Ranking antibody Fv variants against a bacterial MIP18 family-like protein

The target is a bacterial MIP18 family-like domain-containing protein.

Target sequence: MSTELELIDALKEVIDPELMVNIVDLGLIYDVSQEEGKVLVEMTLTSPACPAGPQIVQQAQMALVRLKDVDEAEIKLTMSPPWTPERMTDEARDELGIF

Starting Fv, numbered sequentially along each chain: VH: EVQLVQSGAEVKKPGASVKVSCKASGYTFIKFVHHWVRQAPGQGLEWIGGILLILDFRFYRRKFQGRVTMTADTSTSTVYMELSSLRSEDTAVYYCARFLAHRRVFGYWGQGTLVTVSS VL: DVQVTQSPSSLSASVGDRVTITCRSSESHLFSNGKYYLSWYLHKPGKAPQLLIYEVSTRASGVPDRFSGSGSGTDFTLTISSLQPEDFATYYCQQVEYDTGTFGQGTKVEIK

All structures and effects on binding described here are computed, and none has been measured.

Round 1 makes the substitution VH F106I in CDR-H3, and the variant ranks far better than the start. The phenylalanine lies against target F99, whereas the smaller isoleucine has no stable target contact in this model. The pose shifts: VH H102 gains a hydrogen bond to target E95, and the packing around target P85, I98 and F99 is redistributed. The benefit probably comes from how the Fv settles once the ring is gone. This variant becomes the current lead.

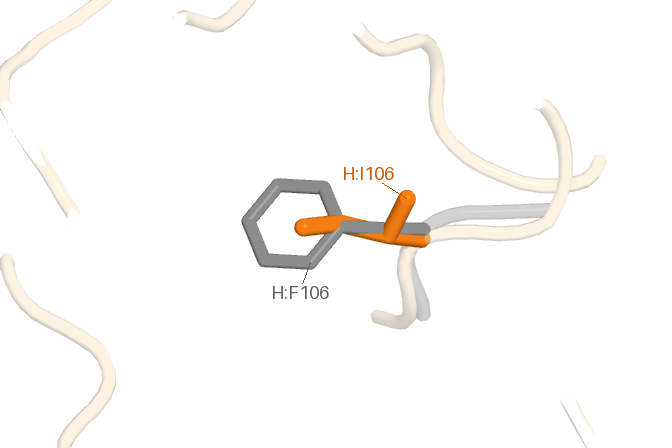
VH F106I, with the old binder laid onto the new pose, the old side chain gray and the new one orange; target residues are blue in close-ups, but none is near enough to appear here. These views use one predicted model apiece and draw its polar contacts as dashes; a bond that most other predictions lack is treated as absent in the text.

In round 2, VH F57W in CDR-H2 ranks far worse than the current lead. The phenylalanine touches both target W83 and P85, while the tryptophan keeps only P85. A larger ring need not cover more of the target, and here the indole seems to fit less well. The current lead keeps its phenylalanine.

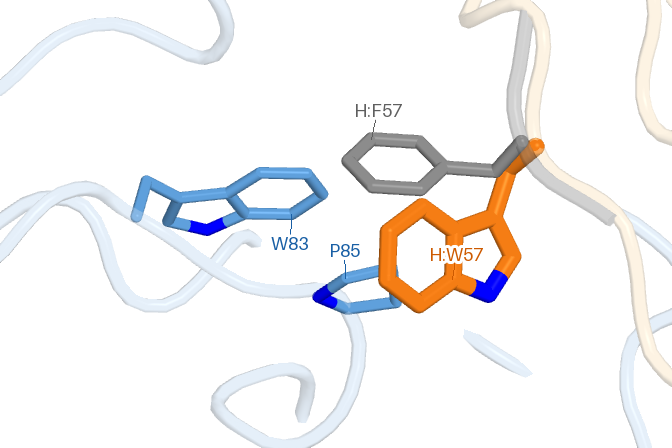
VH F57W beside target W83 and P85.

Round 3 tries VL E97T in CDR-L3, which is predicted to be damaging and is not kept. The glutamate only grazes target F99, and the threonine has no consistent contact. The pose moves, adding a salt bridge between VH K31 and target E18 but losing a hydrogen bond from VH H35 to the backbone of target G97. The local contacts do not explain the result.

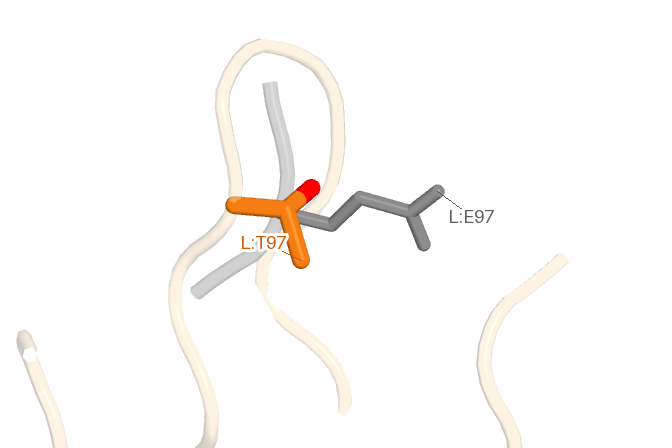
VL E97T, with the old binder laid onto the new pose and no target residue close enough to draw.

VH H102G, the CDR-H3 substitution of round 4, ranks better and is carried forward. The histidine rests on target E95 and hydrogen-bonds to it, while glycine merely brushes target D94 and E95. Other contacts rearrange, with VH L52 reaching target L96 and I98, and VH F57 also meeting I98. Glycine may let the loop relax in favor of this nonpolar packing, and a hydrogen bond that competes with water can be cheap to lose.

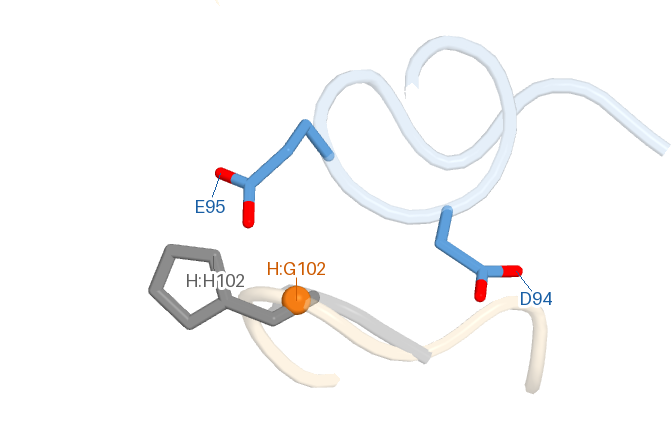
VH H102G near target D94 and E95.

Round 5 introduces VH I106L in CDR-H3, and the design ranks worse. In the current lead the isoleucine now reaches target F99, a contact that leucine does not hold. The two side chains are equal in size but branch at different carbons, so shape is the likely distinction. Isoleucine stays.

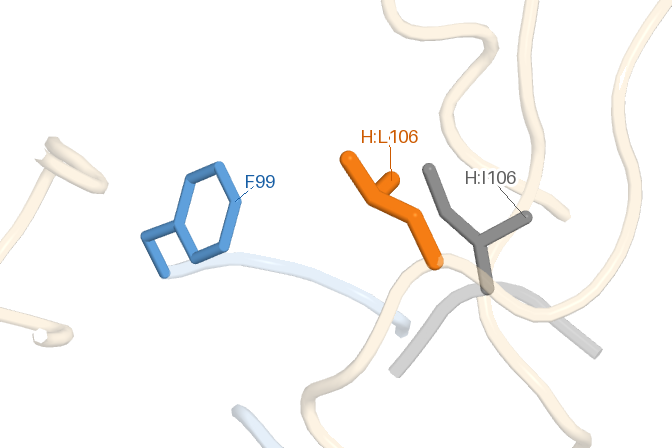
VH I106L with target F99.

Round 6 pairs VH I54K in CDR-H2 with VL T100M in CDR-L3, a combination predicted to be damaging. The lysine preserves the isoleucine's contacts with target E18 and L19 and adds a hydrogen bond to the E18 backbone. At VL 100, both side chains only skim target F99. Elsewhere, VH L52 parts from target L96 and I98. Lost packing may outweigh the new bond, but neither substitution can be blamed alone, and both are dropped.

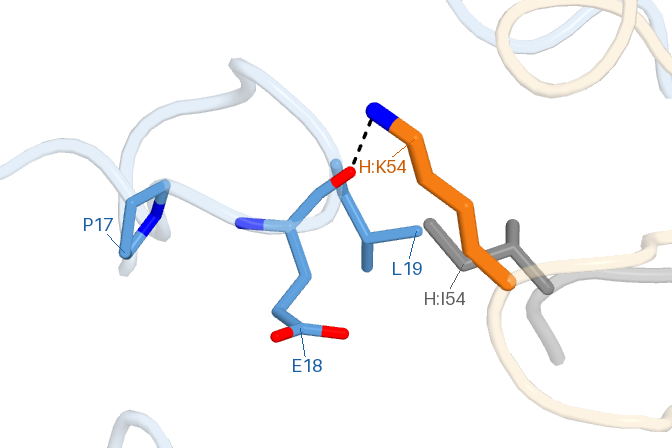
VH I54K alongside target P17, E18 and L19.

With VH R104W in CDR-H3, the round 7 variant ranks far worse and is set aside. The arginine forms salt bridges with target D90 and D94, hydrogen-bonds to the D90 backbone, and lies against target R93, I98 and F99. The tryptophan variant cannot be placed reliably on the target. An indole offers bulk but no positive charge, which is probably a poor exchange beside two aspartates.

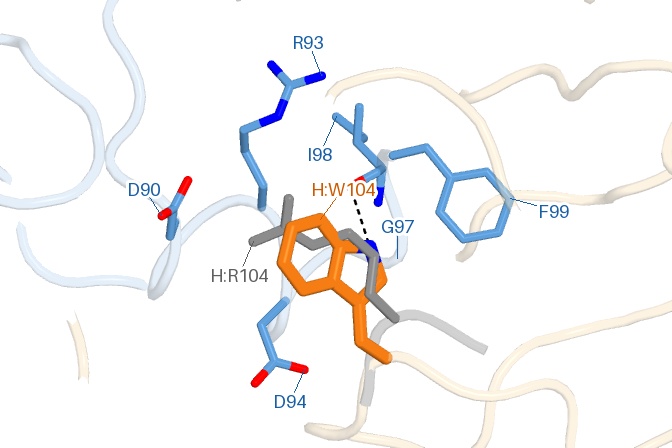
VH R104W among target D90, R93, D94, G97, I98 and F99.

Round 8 tests VH H35L in CDR-H1, which is predicted to be severely damaging. The histidine sits against target F99, and with leucine the model finds no dependable binding arrangement. A flat, polar ring may suit this site in a way that an aliphatic side chain does not, though there are no new contacts to check this against. The current lead is unchanged.

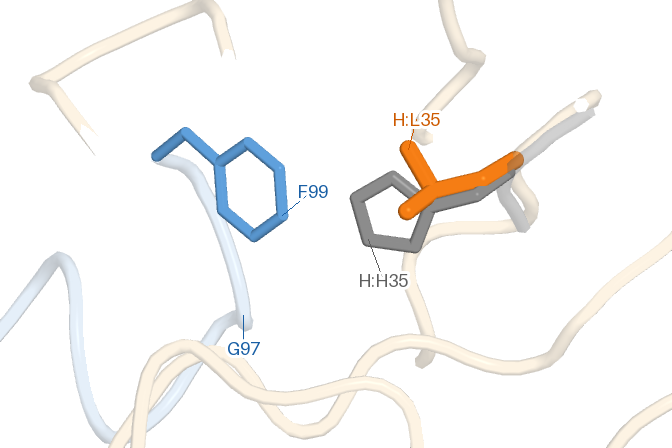
VH H35L near target G97 and F99, with the variant laid onto the earlier design's pose.

In round 9, VH H35V in CDR-H1 and VH F59W in CDR-H2 together rank far worse. Both original residues touch target F99, and VH F59 also touches target I98. The variant's position on the target is too uncertain to assign contacts. Shrinking one neighbor of target F99 while enlarging another may distort its pocket, but the two effects cannot be separated. Neither substitution is retained.

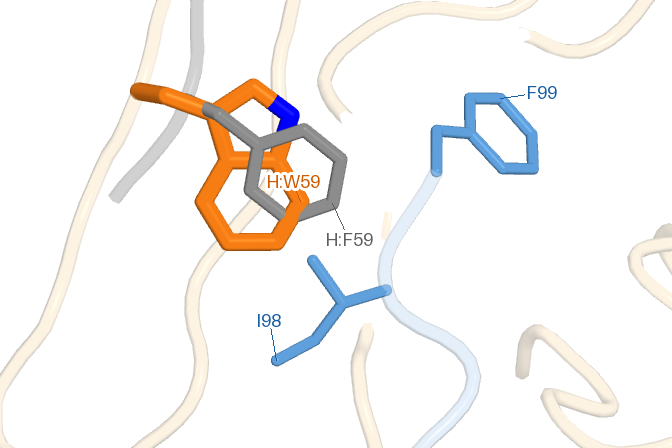
VH F59W near target I98 and F99, with the variant laid onto the earlier design's pose.

Round 10 makes VH R104D in CDR-H3, and the prediction is strongly damaging. The arginine's salt bridges to target D90 and D94 are no longer possible, and no trustworthy pose emerges. Aspartate is short and negatively charged, so it would be expected to repel the same acidic pair. Arginine remains in the current lead.

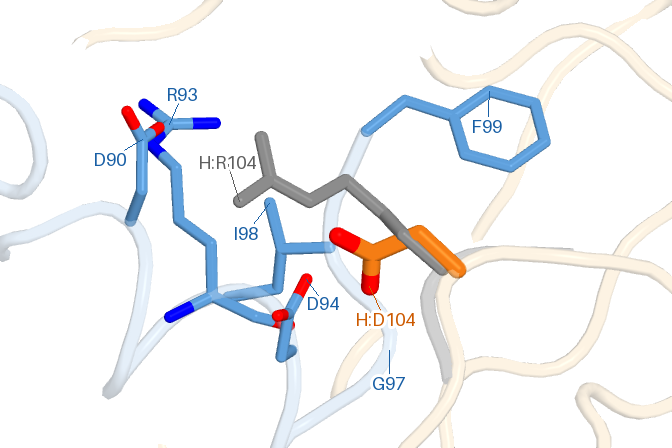
VH R104D, laid onto the earlier design's pose, with target D90, R93, D94 and G97 to F99.

Round 11 combines VH F99Y and VH R104T, both in CDR-H3, and ranks far worse, so neither is kept. The tyrosine retains the phenylalanine's packing against target L96 and G97 and trades packing on E95 for a hydrogen bond to its backbone. The threonine hydrogen-bonds to target D94 and touches target F99, but both salt bridges are gone. Rounds 7 and 10 make the missing arginine the likelier cause, although the tyrosine is not tested alone.

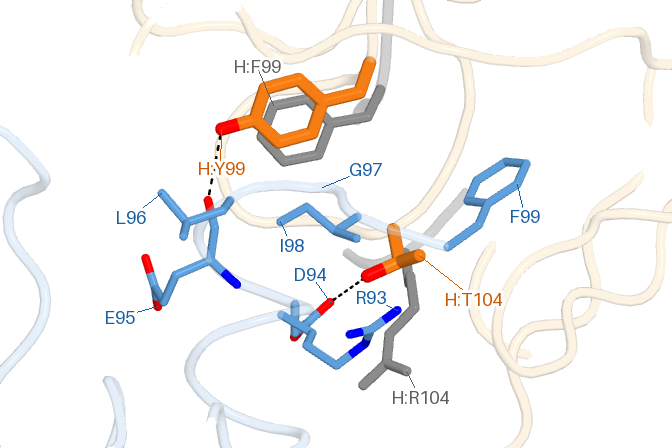
VH R104T and VH F99Y with target residues R93 through F99.

VH K31M in CDR-H1 and VH I106N in CDR-H3, tried together in round 12, are predicted to be highly damaging. The methionine reaches target M20, where the lysine has no regular partner. The asparagine, however, scarcely meets target F99, on which the isoleucine rests. A polar amide in this nonpolar setting plausibly costs more than the peripheral contact returns, but the pairing leaves that open. The current lead stands.

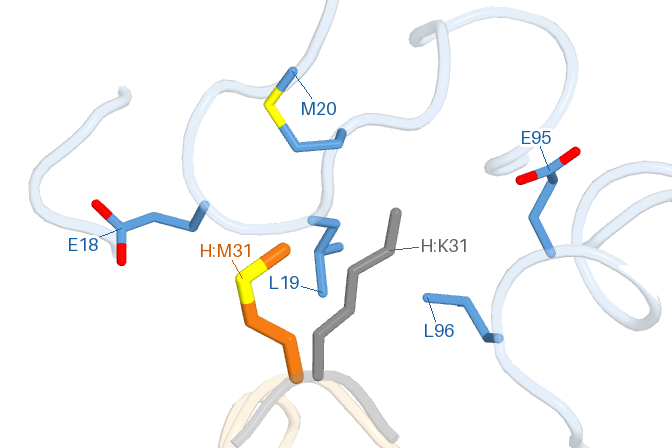
VH K31M with target E18, L19, M20, E95 and L96.

Round 13 combines VH F99T and VH G102M in CDR-H3, and the pair is predicted to be advantageous. The phenylalanine spans target E95, L96 and G97, while the smaller threonine touches only G97. The methionine takes over the packing against E95, which glycine hardly reaches. Moving bulk from one loop position to another may improve the fit to the end of the target helix. The credit belongs to the pair, and both enter the current lead.

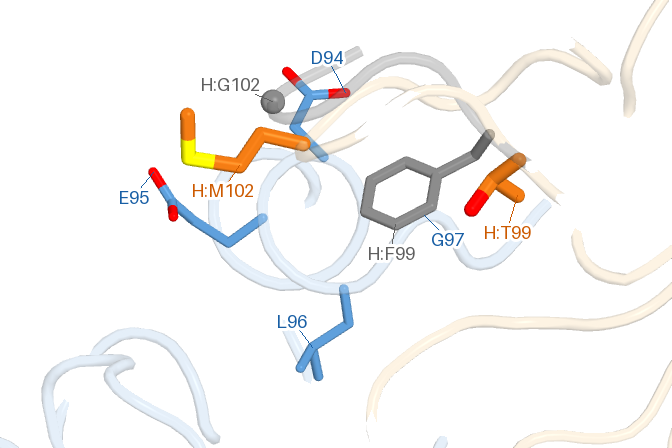
VH F99T and VH G102M beside target D94, E95, L96 and G97.

In round 14, VL D99N in CDR-L3 is predicted to be tolerated, ranking about level with the current lead. The aspartate makes a salt bridge with target R93 but also sits near the negative charge of target E86. Asparagine hydrogen-bonds to R93 and preserves the backbone-to-backbone hydrogen bond with target F99. Losing an attraction and a repulsion together may roughly cancel. The aspartate is retained.

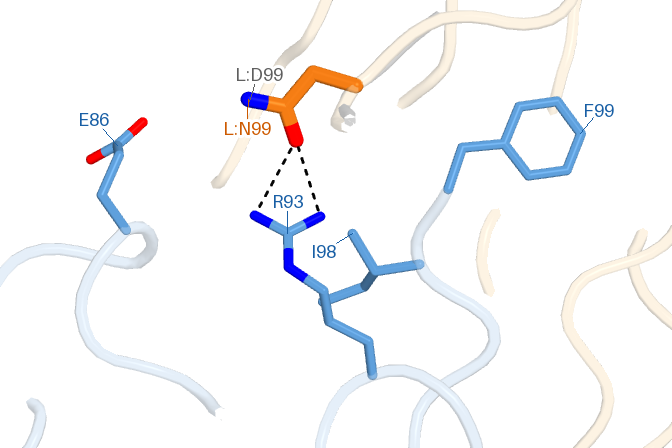
VL D99N with target E86, R93, I98 and F99.

Round 15 brings VH R103F in CDR-H3 and VL Y98Q in CDR-L3, and the result ranks far worse. VH 103 loses its main-chain hydrogen bond to target D94. At VL 98, glutamine still touches target R93 but lacks the tyrosine's hydrogen bond and packing with target D90. VH R104 also loses its salt bridge to D94. Together the substitutions appear to loosen the modelled hold on the acidic helix, and both are discarded.

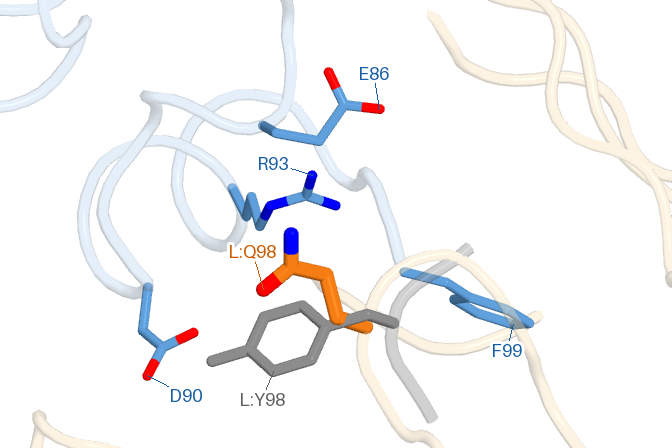
VL Y98Q with target E86, D90, R93 and F99.

The round 16 variant, VH V33L in CDR-H1 with VH I54R in CDR-H2, ranks worse and is not carried forward. Valine touches target G97 and I98, but leucine touches only I98. The arginine keeps the isoleucine's contact with target L19 and adds hydrogen bonds to the backbone of E18 and L19. Meanwhile, VL Q94 loses contact with target F99. As in round 6, extra hydrogen bonding at VH 54 accompanies a lower rank, though a second substitution again obscures the cause.

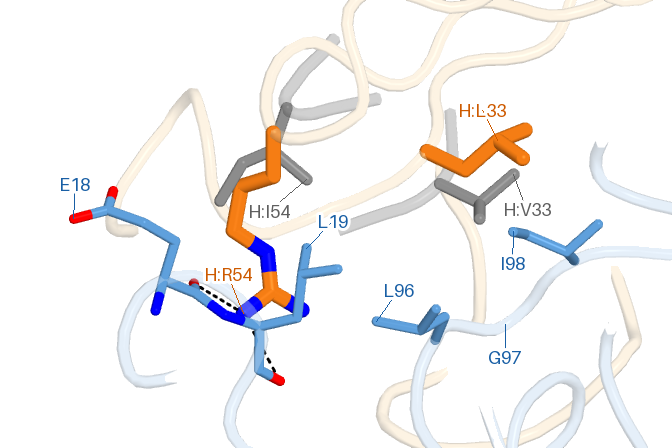
VH I54R and VH V33L with target E18, L19, L96, G97 and I98.

Round 17 tries VH V33R in CDR-H1 with VL F31R in CDR-L1, and the pair is predicted to be very damaging. VL R31 keeps the contact with target D90 and adds a salt bridge to it. VH R33 lies against target I98 and F99 instead of G97 and I98, while VH W47 and F59 both lose target F99. The long, charged side chain may disturb that pocket, although its effect is not isolated. Neither arginine is adopted.

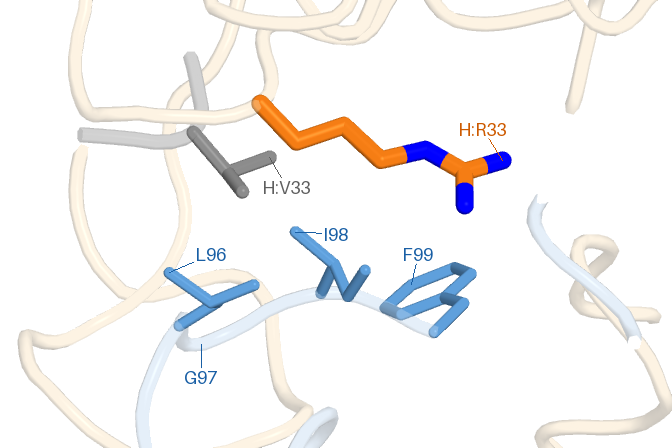
VH V33R beside target L96, G97, I98 and F99.

Round 18 applies VH I106L to the CDR-H3 inherited from round 13, and it ranks worse. This time leucine, like isoleucine, touches target F99, but VH T99 and R104 lose their packing on target G97 as the arginine changes partners. Taken with round 5, this suggests that isoleucine's shape matters beyond its direct contact, perhaps by positioning the loop. Isoleucine is kept.

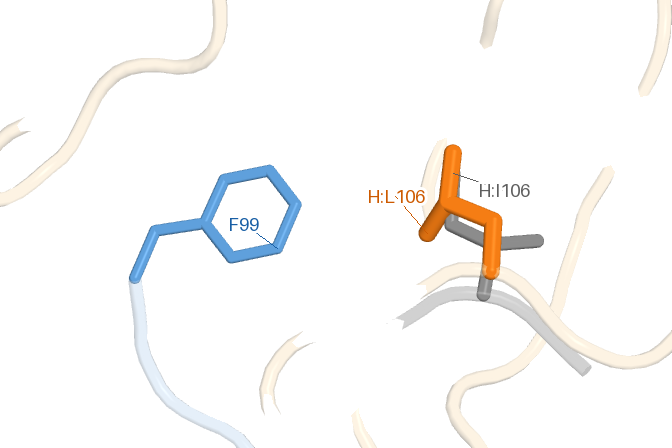
VH I106L next to target F99.

The best design of the series is the round 13 variant, which carries VH F99T, H102M (by way of glycine) and F106I, with VL unchanged. It ranks far better than the start, and its interface is predicted with confidence.

Final Fv: VH: EVQLVQSGAEVKKPGASVKVSCKASGYTFIKFVHHWVRQAPGQGLEWIGGILLILDFRFYRRKFQGRVTMTADTSTSTVYMELSSLRSEDTAVYYCARTLAMRRVIGYWGQGTLVTVSS VL: DVQVTQSPSSLSASVGDRVTITCRSSESHLFSNGKYYLSWYLHKPGKAPQLLIYEVSTRASGVPDRFSGSGSGTDFTLTISSLQPEDFATYYCQQVEYDTGTFGQGTKVEIK

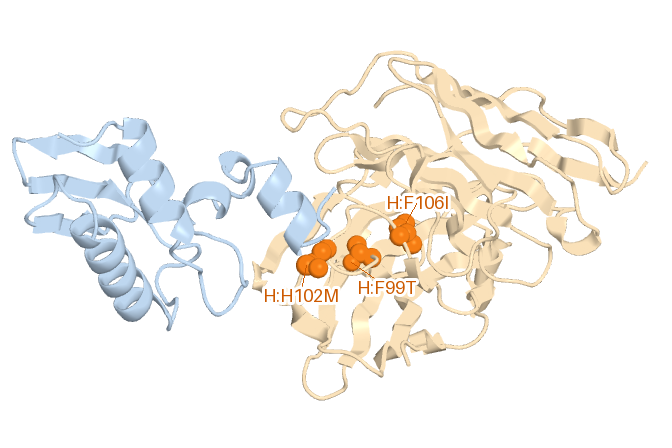
The whole final complex, with the target pale blue, the binder pale orange and the side chains that differ from the start as orange spheres.

The predictions favor a binder that encloses the target's terminal I98 and F99 in a snug, largely nonpolar pocket. VH H35, W47, F59 and I106 surround target F99 together with VL Q94 and V96, while VH V33, L52 and F57 meet target I98. Histidine is preferred to leucine at VH 35, isoleucine to phenylalanine or leucine at VH 106, and phenylalanine to tryptophan at VH 57. VH I54 and L55 extend the nonpolar surface to target L19, with L55 also covering target T46, W83 and M88.

They also favor positive charge and hydrogen-bond donors facing target D90 and D94. Arginine at VH 104 is central, supported by VL S32, K35, Y37 and Y98 and the backbone of VH R103. Nearby, a small residue at VH 99 paired with methionine at VH 102 suits target G97 and E95. The changes to avoid, by these predictions, are replacing VH R104, crowding the pocket or adding charge to it, and accepting a new hydrogen bond or salt bridge at the rim at the expense of packing in the center.